The target is a GntR family DNA-binding transcriptional regulator from Microbacteriaceae.

Target sequence: MRQPPTHTPPAGPTADGADTDAAVDSADMADAAVEREARPDGVYRALLRSIIAGEAAPGSRLKERELSERFEVSRIPVRQALQRLESEGFVVAEPRRGAVVRPMTRHDVEELFDARLCIEPFATRQAALRLSAGIEAADSLVESLASAQTQFAGGDEAEGISSNLRFHAEIVRLSGNSLLVRSLQPMLGRMEWIFRLTHGAREGDQAGEHRQLYDALVQGKAELAAAQAYAHIELGRAPTLAALAPYLTR

Starting binder sequence: MKFSLSSSSSSEDYKELLEFFENNPEFLKYLKEKNPEYFKKIAKIFKKHFGIDEKDIKEMIKLK

This is the structural model for those sequences.
């Protein structure tokens, strides 16, 4: 008794072979999907890192064609990365030509602090209430705190800072308010820029404040958590601006 | 999870809030000047649960 083959290989273009466009179209669709999912964040992160490091100086031009060639991607992920950087205030778009790197100003930092005060204390209060009600679980907060501690202790400042950024973003997600989550998205690049440039000046203070905020959140102490979030942002404004002074144009 | 609806439990929950503001009088001063609606909320909590009046809050601000 013959067993059937375990599987039939996908037939190539086995018809008369007259039309190869269908096979090419299938491969093109798969490649486009992979490119879309894998590449926009990579280009964005590389450009943001270059801007933070001062390698892409204020006034310099980021050309779409050059970036497409450098990253070996199509123009779509490049355009998406530049749009995100523009929404965060790091570049000014030039249609079809790319973008010009924009210097971060004192005003831009002040705007970020004001926007954080509008979103984060309210979201923190709601997150504490939802954690207390059992609607949400604290696993993601524990993970971000543990990751920050591990990454900084291991000397990986970049991942430690990313973990701190995730801690703030997760609080907003745990609030259950998707509009606040979406409103936070364009702020994340500026927050990363600040966190990377000020970490050395403010280390230790941030870890302790995040731990206190976590404790209030998981204990369901909504008013304490909101007050701590507000104070964390507002009392950090002046020291942050002082630490950023060498990097701010003015 | 403990019963969070207990009124006596609520008073104990706000003790840490009071300690936080006592340790951060500059933030309490900031709220009074720049966010009076939030300041009023905090002051109402302090009066309701601890009998603290605005006179007492002014003293807290002046301590440090």
């Amino acid at each position: 008794m013959r067993q059937p083959p375990t599987h039939t290989p996908p037939a190539g273009p086995t018809a008369d072979g007259a039309d190869t466009d269908a096979a090419v179209d299938s491969a093109d669709m798969a490649d486009a999907a992979v490119e879309r999912e894998a590449r926009p964040d990579g280009v964005y992160r590389a450009l943001l890192r270059s801007i933070i490091a001062g390698e892409a100086a204020p006034g310099s031009r980021l050309k779409e064609r050059e970036l497409s060639e450098r990253f070996e991607v199509s123009r779509i992920p490049v355009r998406q990365a530049l749009q995100r950087l523009e929404s965060e205030g790091f570049v000014v778009a030039e249609p079809r030509r790319g973008a010009v790197v924009r210097p971060m100003t004192r005003h831009d930092v002040e705007e970020l602090f004001d926007a954080r005060l509008c979103i984060e204390p309210f979201a923190t209060r709601q997150a504490a209430l939802r954690l207390s009600a059992g609607i949400e679980a604290a696993d993601s907060l524990v993970e971000s705190l543990a990751s920050a501690q591990t990454q900084f202790a291991g000397g990986d400042e970049a991942e430690g800072i990313s973990s701190n950024l995730r801690f703030h973003a997760e609080i907003v997600r745990l609030s259950g308010n998707s509009l606040l989550v979406r409103s936070l998205q364009p702020m994340l690049g500026r927050m990363e820029w600040i966190f990377r440039l000020t970490h050395g000046a403010r280390e230790g203070d941030q870890a302790g404040e995040h731990r206190q905020l976590y404790d209030a959140l998981v204990q369901g102490k909504a008013e304490l958590a909101a007050a701590q979030a507000y104070a964390h942002i507002e009392l950090g404004r002046a020291p942050t601006l002082a630490a950023l002074a060498p990097y701010l144009t003015r | 999870m403990k019963f969070s609806l207990s009124s006596s439990s609520s008073s104990e929950d706000y003790k840490e809030l009071l300690e936080f503001f006592e340790n951060n009088p500059e933030f309490l001063k900031y709220l009074k000047e720049k966010n009076p609606e939030y300041f009023k909320k905090i002051a109402k909590i302090f009066k309701k649960h601890f009998g603290i009046d605005e006179k007492d809050i002014k003293e807290m601000i002046k301590l440090k």

All structures and binding outcomes here are computational predictions, and none has been measured.

## Trial 1: D13H and E26Q

Binder D13 grazes target K221, and binder E26 rests against target L235. What happens with D13H and E26Q together?

Prediction: The pair is predicted to diminish binding, so the starting design remains the current lead. No reliable pose emerges, and the two substitutions' effects cannot be separated.

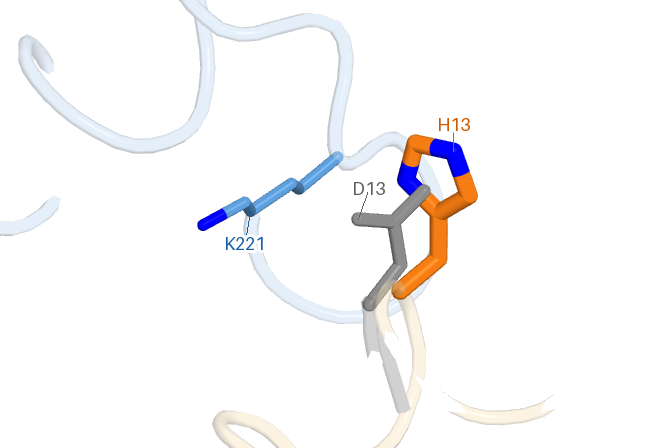
D13H beside target K221, with the old side chain gray, the new one orange and the target's residues blue. Each close-up shows one of several predicted models, with close polar atoms joined by dashes; the text counts only contacts that most of the models share.

## Trial 2: D13W and L31M

Binder D13 brushes target K221, while binder L31 leans on target Y230. How do D13W and L31M fare?

Prediction: This variant is predicted to bind far worse and is dropped. Its placement is uncertain, leaving no contacts to explain the loss.

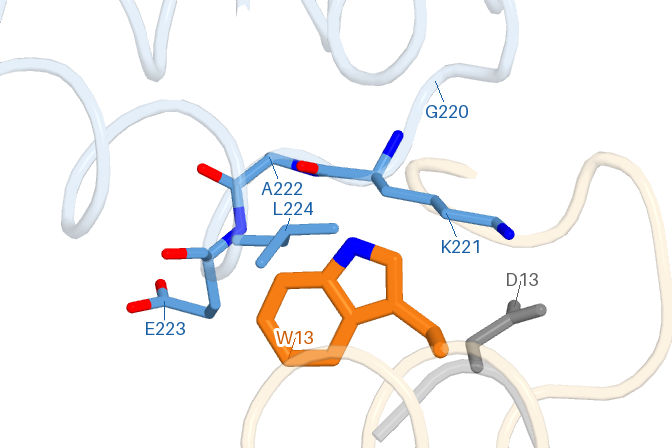
D13W laid onto the earlier pose, near target K221, A222, E223 and L224.

## Trial 3: F27M

In the binder's second helix, F27 lies against target Y230, A231 and L235. What does F27M do?

Prediction: It is predicted to diminish binding sharply, and F27 stays. No dependable pose is found. Methionine is also hydrophobic, but may be too flexible for this patch.

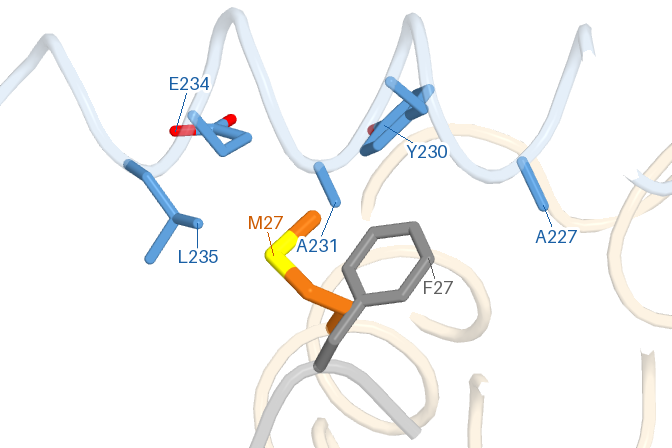
F27M with target Y230, A231 and L235.

## Trial 4: Y38F

Y38, in the binder's third helix, touches target Y230 and hydrogen-bonds to the backbone of target A227. What follows from Y38F?

Prediction: The design is predicted to bind worse, so Y38 is retained. The pose is unresolved, but phenylalanine lacks only the hydroxyl, suggesting that the hydrogen bond matters.

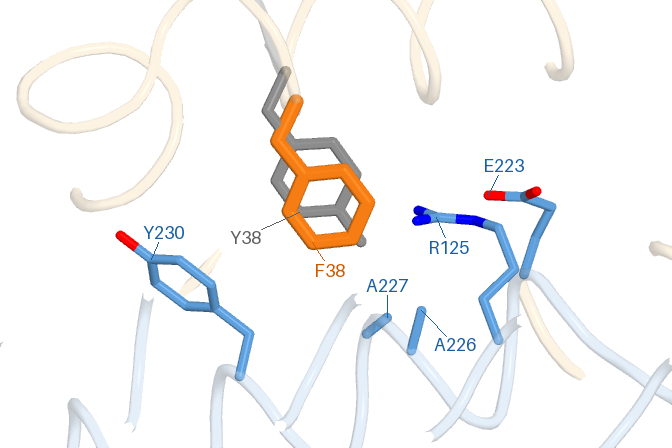
Y38F near target A227 and Y230.

## Trial 5: F27I

Binder F27 still covers target Y230, A231 and L235. How does F27I compare?

Prediction: F27I is predicted to boost binding and enters the current lead. I27 touches target Y230 and A231. Binder Y30 and N35 lose hydrogen bonds to target E234 and Y230 respectively, and binder K34 nears target R237. These contacts do not explain the gain; perhaps a compact, branched side chain fits better than a ring or flexible methionine.

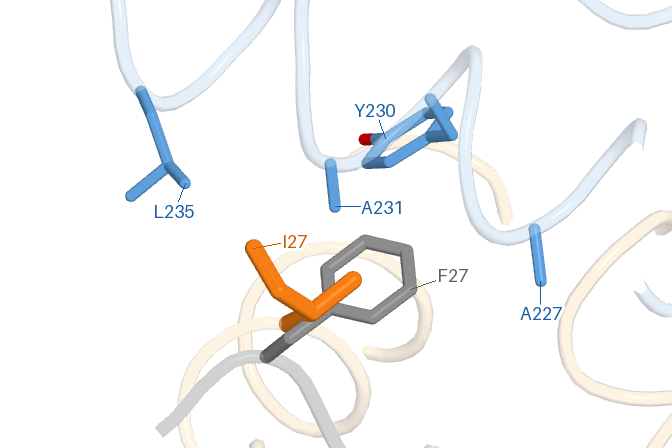
F27I among target A227, Y230, A231 and L235.

## Trial 6: E16D and K34R

Binder E16 lies against target K221 and forms a salt bridge with it, while binder K34 sits near the similarly charged target R237. What comes of E16D with K34R?

Prediction: The variant is predicted to bind better, and both substitutions carry forward. D16 keeps the salt bridge, and R34, still near R237, adds one with target E234. That pairing may help, though neither substitution is tested alone.

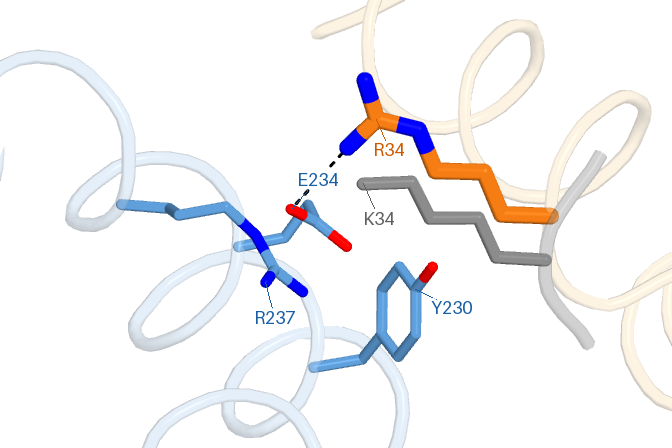
K34R beside target Y230, E234 and R237.

## Trial 7: L17F

L17, in the binder's first helix, nestles against target E223 and L224. What is the effect of L17F?

Prediction: Much worse binding is predicted, so leucine stays. F17 touches the same residues, leaving the loss unexplained by contacts. The ring may be too bulky here.

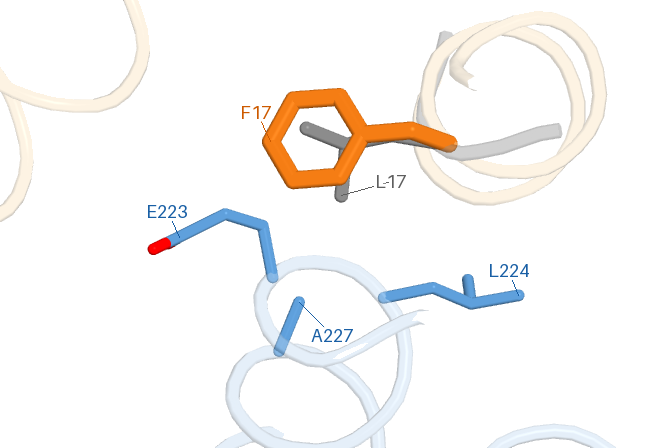
L17F with target E223, L224 and A227.

## Trial 8: L31M and Y38N

Binder L31 and Y38 both contact target Y230, and Y38 also bonds to the backbone of target A227. How do L31M and Y38N perform?

Prediction: Together they are predicted to diminish binding, and neither is kept. M31 still meets Y230, but N38 only skims it and lacks the backbone bond. Binder E26 also leaves target L235. Asparagine is probably too short, although M31 may contribute.

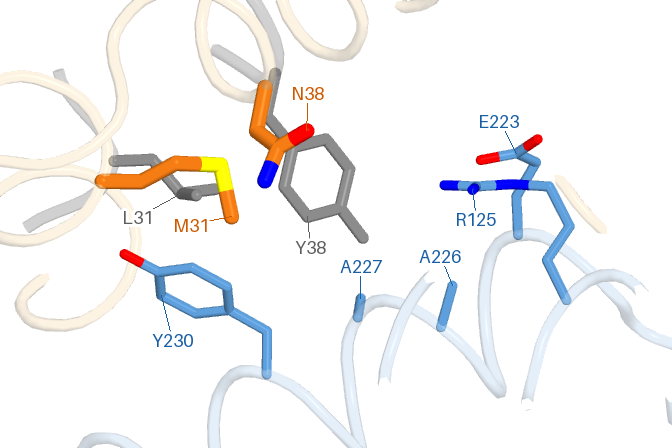
Y38N and L31M near target A227 and Y230.

## Trial 9: Y30K

Y30, in the binder's second helix, rests on target E234. What does Y30K bring?

Prediction: Better binding is predicted, making this the current lead. K30 keeps the E234 contact, while binder E26 loses touch with target L235. A positive side chain plausibly suits its acidic neighbor, though no salt bridge appears.

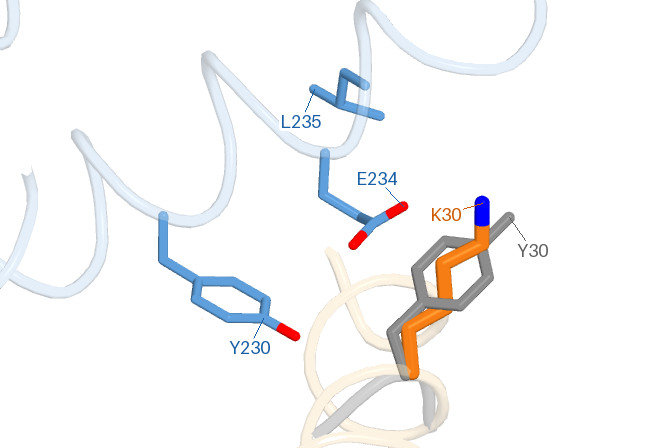
Y30K beside target Y230, E234 and L235.

## Trial 10: R34E

In the current lead, binder R34 lies near the positive target R237, with no salt bridge now evident. What happens when R34E reverses its charge?

Prediction: Predicted binding is essentially unchanged, and R34 stays. The binder adopts a different pose, with E34 against target L224, so this is no clean test of charge near R237.

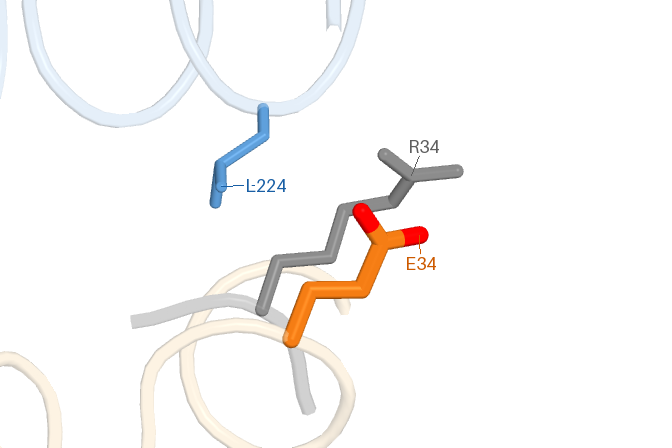
R34E and target L224, with the old binder laid onto the new pose.

## Trial 11: R34G

Binder R34, in the second helix, still neighbors target R237. What does R34G do?

Prediction: It is predicted to diminish binding greatly and is discarded. The binder cannot be placed reliably. Since glutamate is tolerated here, glycine's tendency to loosen helices seems a likelier cause than the lost positive charge.

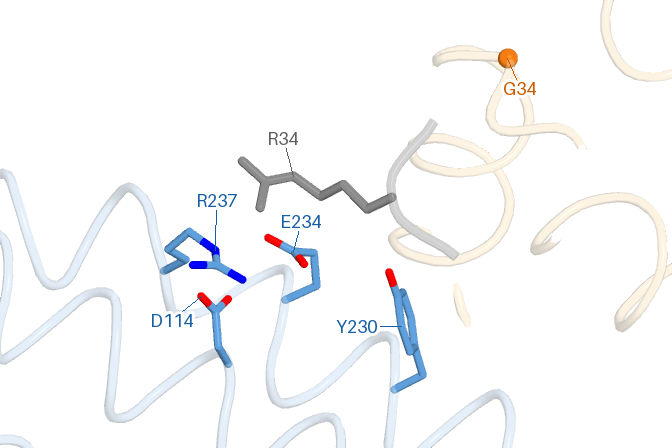
R34G laid onto the earlier pose, near target Y230, E234 and R237.

## Trial 12: D16Q and L31F

Binder D16 forms a salt bridge with target K221, and binder L31 touches target Y230. How do D16Q and L31F fare?

Prediction: The pair is predicted to bind far worse, so the current lead stands. Q16 trades the salt bridge for a hydrogen bond and packing, and F31 contacts target A227 as well as Y230. Binder Y38 leaves those two residues to bond with target E223. The ring may displace Y38, but the lost charge could also matter.

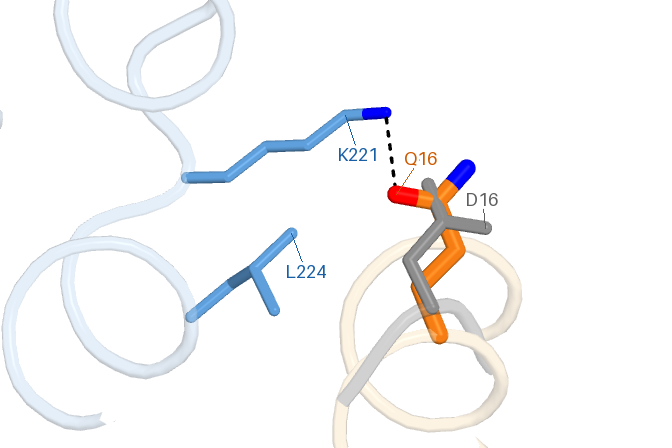
D16Q with target K221 and L224.

## Trial 13: S7E and K41Y

Binder S7 has no lasting target contact. Binder K41, in the third helix, forms a salt bridge with target E223 but lies near the positive target R125. What follows from S7E and K41Y?

Prediction: They are predicted to boost binding, and both join the current lead. Y41 rests against E223 and hydrogen-bonds to it, while E7 makes no consistent contact. Relief of repulsion from R125 is plausible, though neither substitution is isolated.

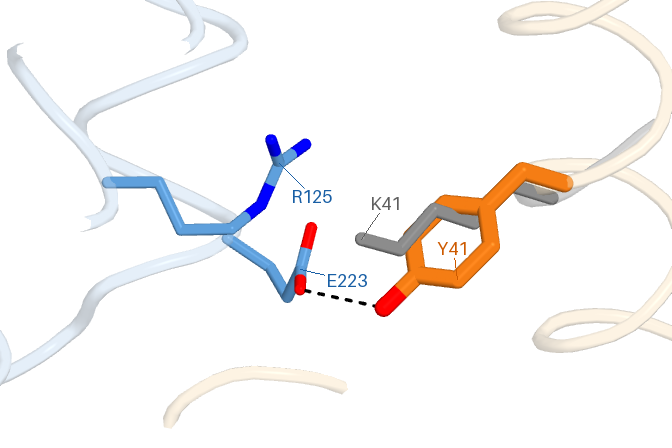
K41Y near target R125 and E223.

## Trial 14: S9G

S9, in the binder's first helix, makes no persistent contact with the target. What comes of S9G?

Prediction: The variant is predicted to bind about equally well, and S9 is retained. G9 likewise finds no steady partner, probably explaining the tolerance, although binder Y14 loses contact with target E223.

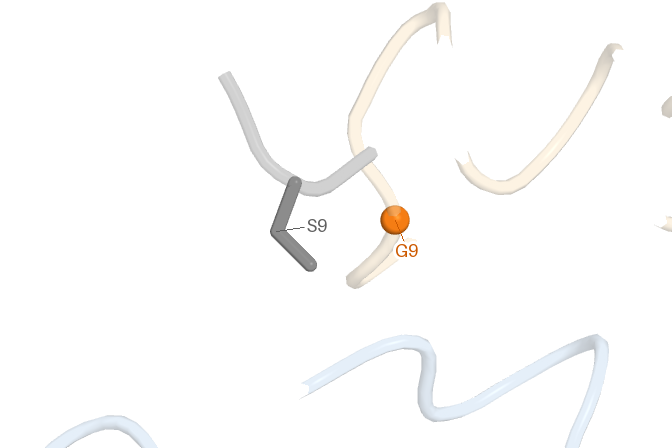
S9G with the old binder laid onto the new pose and no target residue close enough to draw.

## Trial 15: D13M

Binder D13 now touches target K221 and E223 and hydrogen-bonds to the backbone of target A222, E223 and L224. What is the effect of D13M?

Prediction: Worse binding is predicted, so D13 stays. M13 holds no stable contact. Aspartate probably caps the start of the target helix, accepting backbone hydrogen bonds that methionine cannot replace.

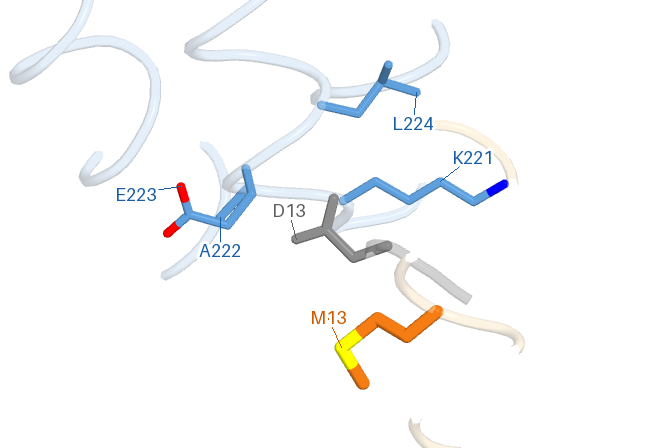
D13M beside target K221, A222, E223 and L224.

## Trial 16: L31V

L31, in the binder's second helix, leans on target Y230. How does L31V compare?

Prediction: L31V is predicted to boost binding and is kept. V31 still touches Y230, which binder N35 now contacts and hydrogen-bonds to, and binder R34 settles against target E234. The smaller side chain may let its neighbors approach.

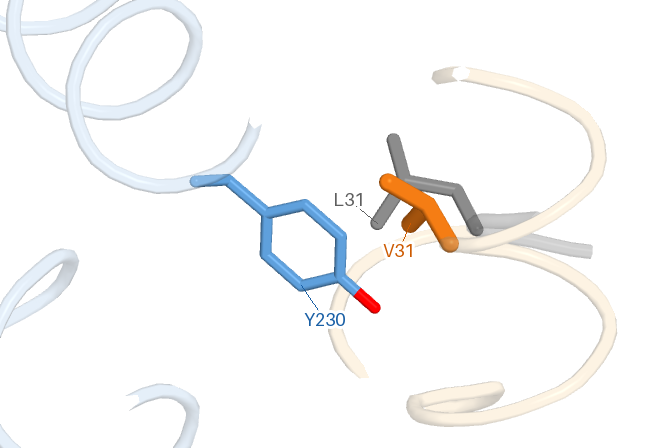
L31V with target Y230.

## What this target wants from a binder

The best design carries S7E, E16D, F27I, Y30K, L31V, K34R and K41Y. It is predicted to bind far better than the start, with a confidently modelled interface.

Final binder sequence: MKFSLSESSSSEDYKDLLEFFENNPEILKKVKERNPEYFKYIAKIFKKHFGIDEKDIKEMIKLK

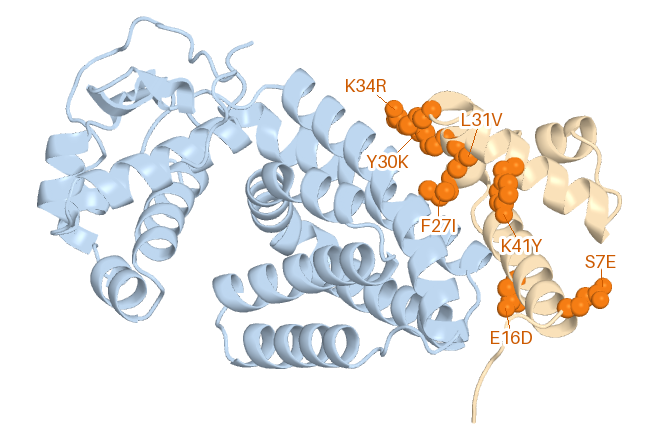
The final complex, with the target pale blue, the binder pale orange and side chains that differ from the start as orange spheres.

Near target K221 to L224, the predictions favor aspartate at binder position 13 for backbone hydrogen bonds and an acidic residue at 16 for the salt bridge. Leucine is preferred to phenylalanine at 17. Binder F20 and F21, never varied, cover the surface around target A227.

Around target Y230 and A231, the predictions favor compact, branched side chains at binder positions 27 and 31, and tyrosine at 38, whose hydroxyl reaches the target backbone. Binder K30 and R34 complement target E234, and binder Y41 engages target E223, though D16, R34 and Y41 each arrive with a second substitution.

The predictions disfavor methionine at binder position 13 or 27, phenylalanine at 17 or 38, and glycine at 34. Methionine and phenylalanine at 31 also look unpromising, but are tested only alongside other substitutions.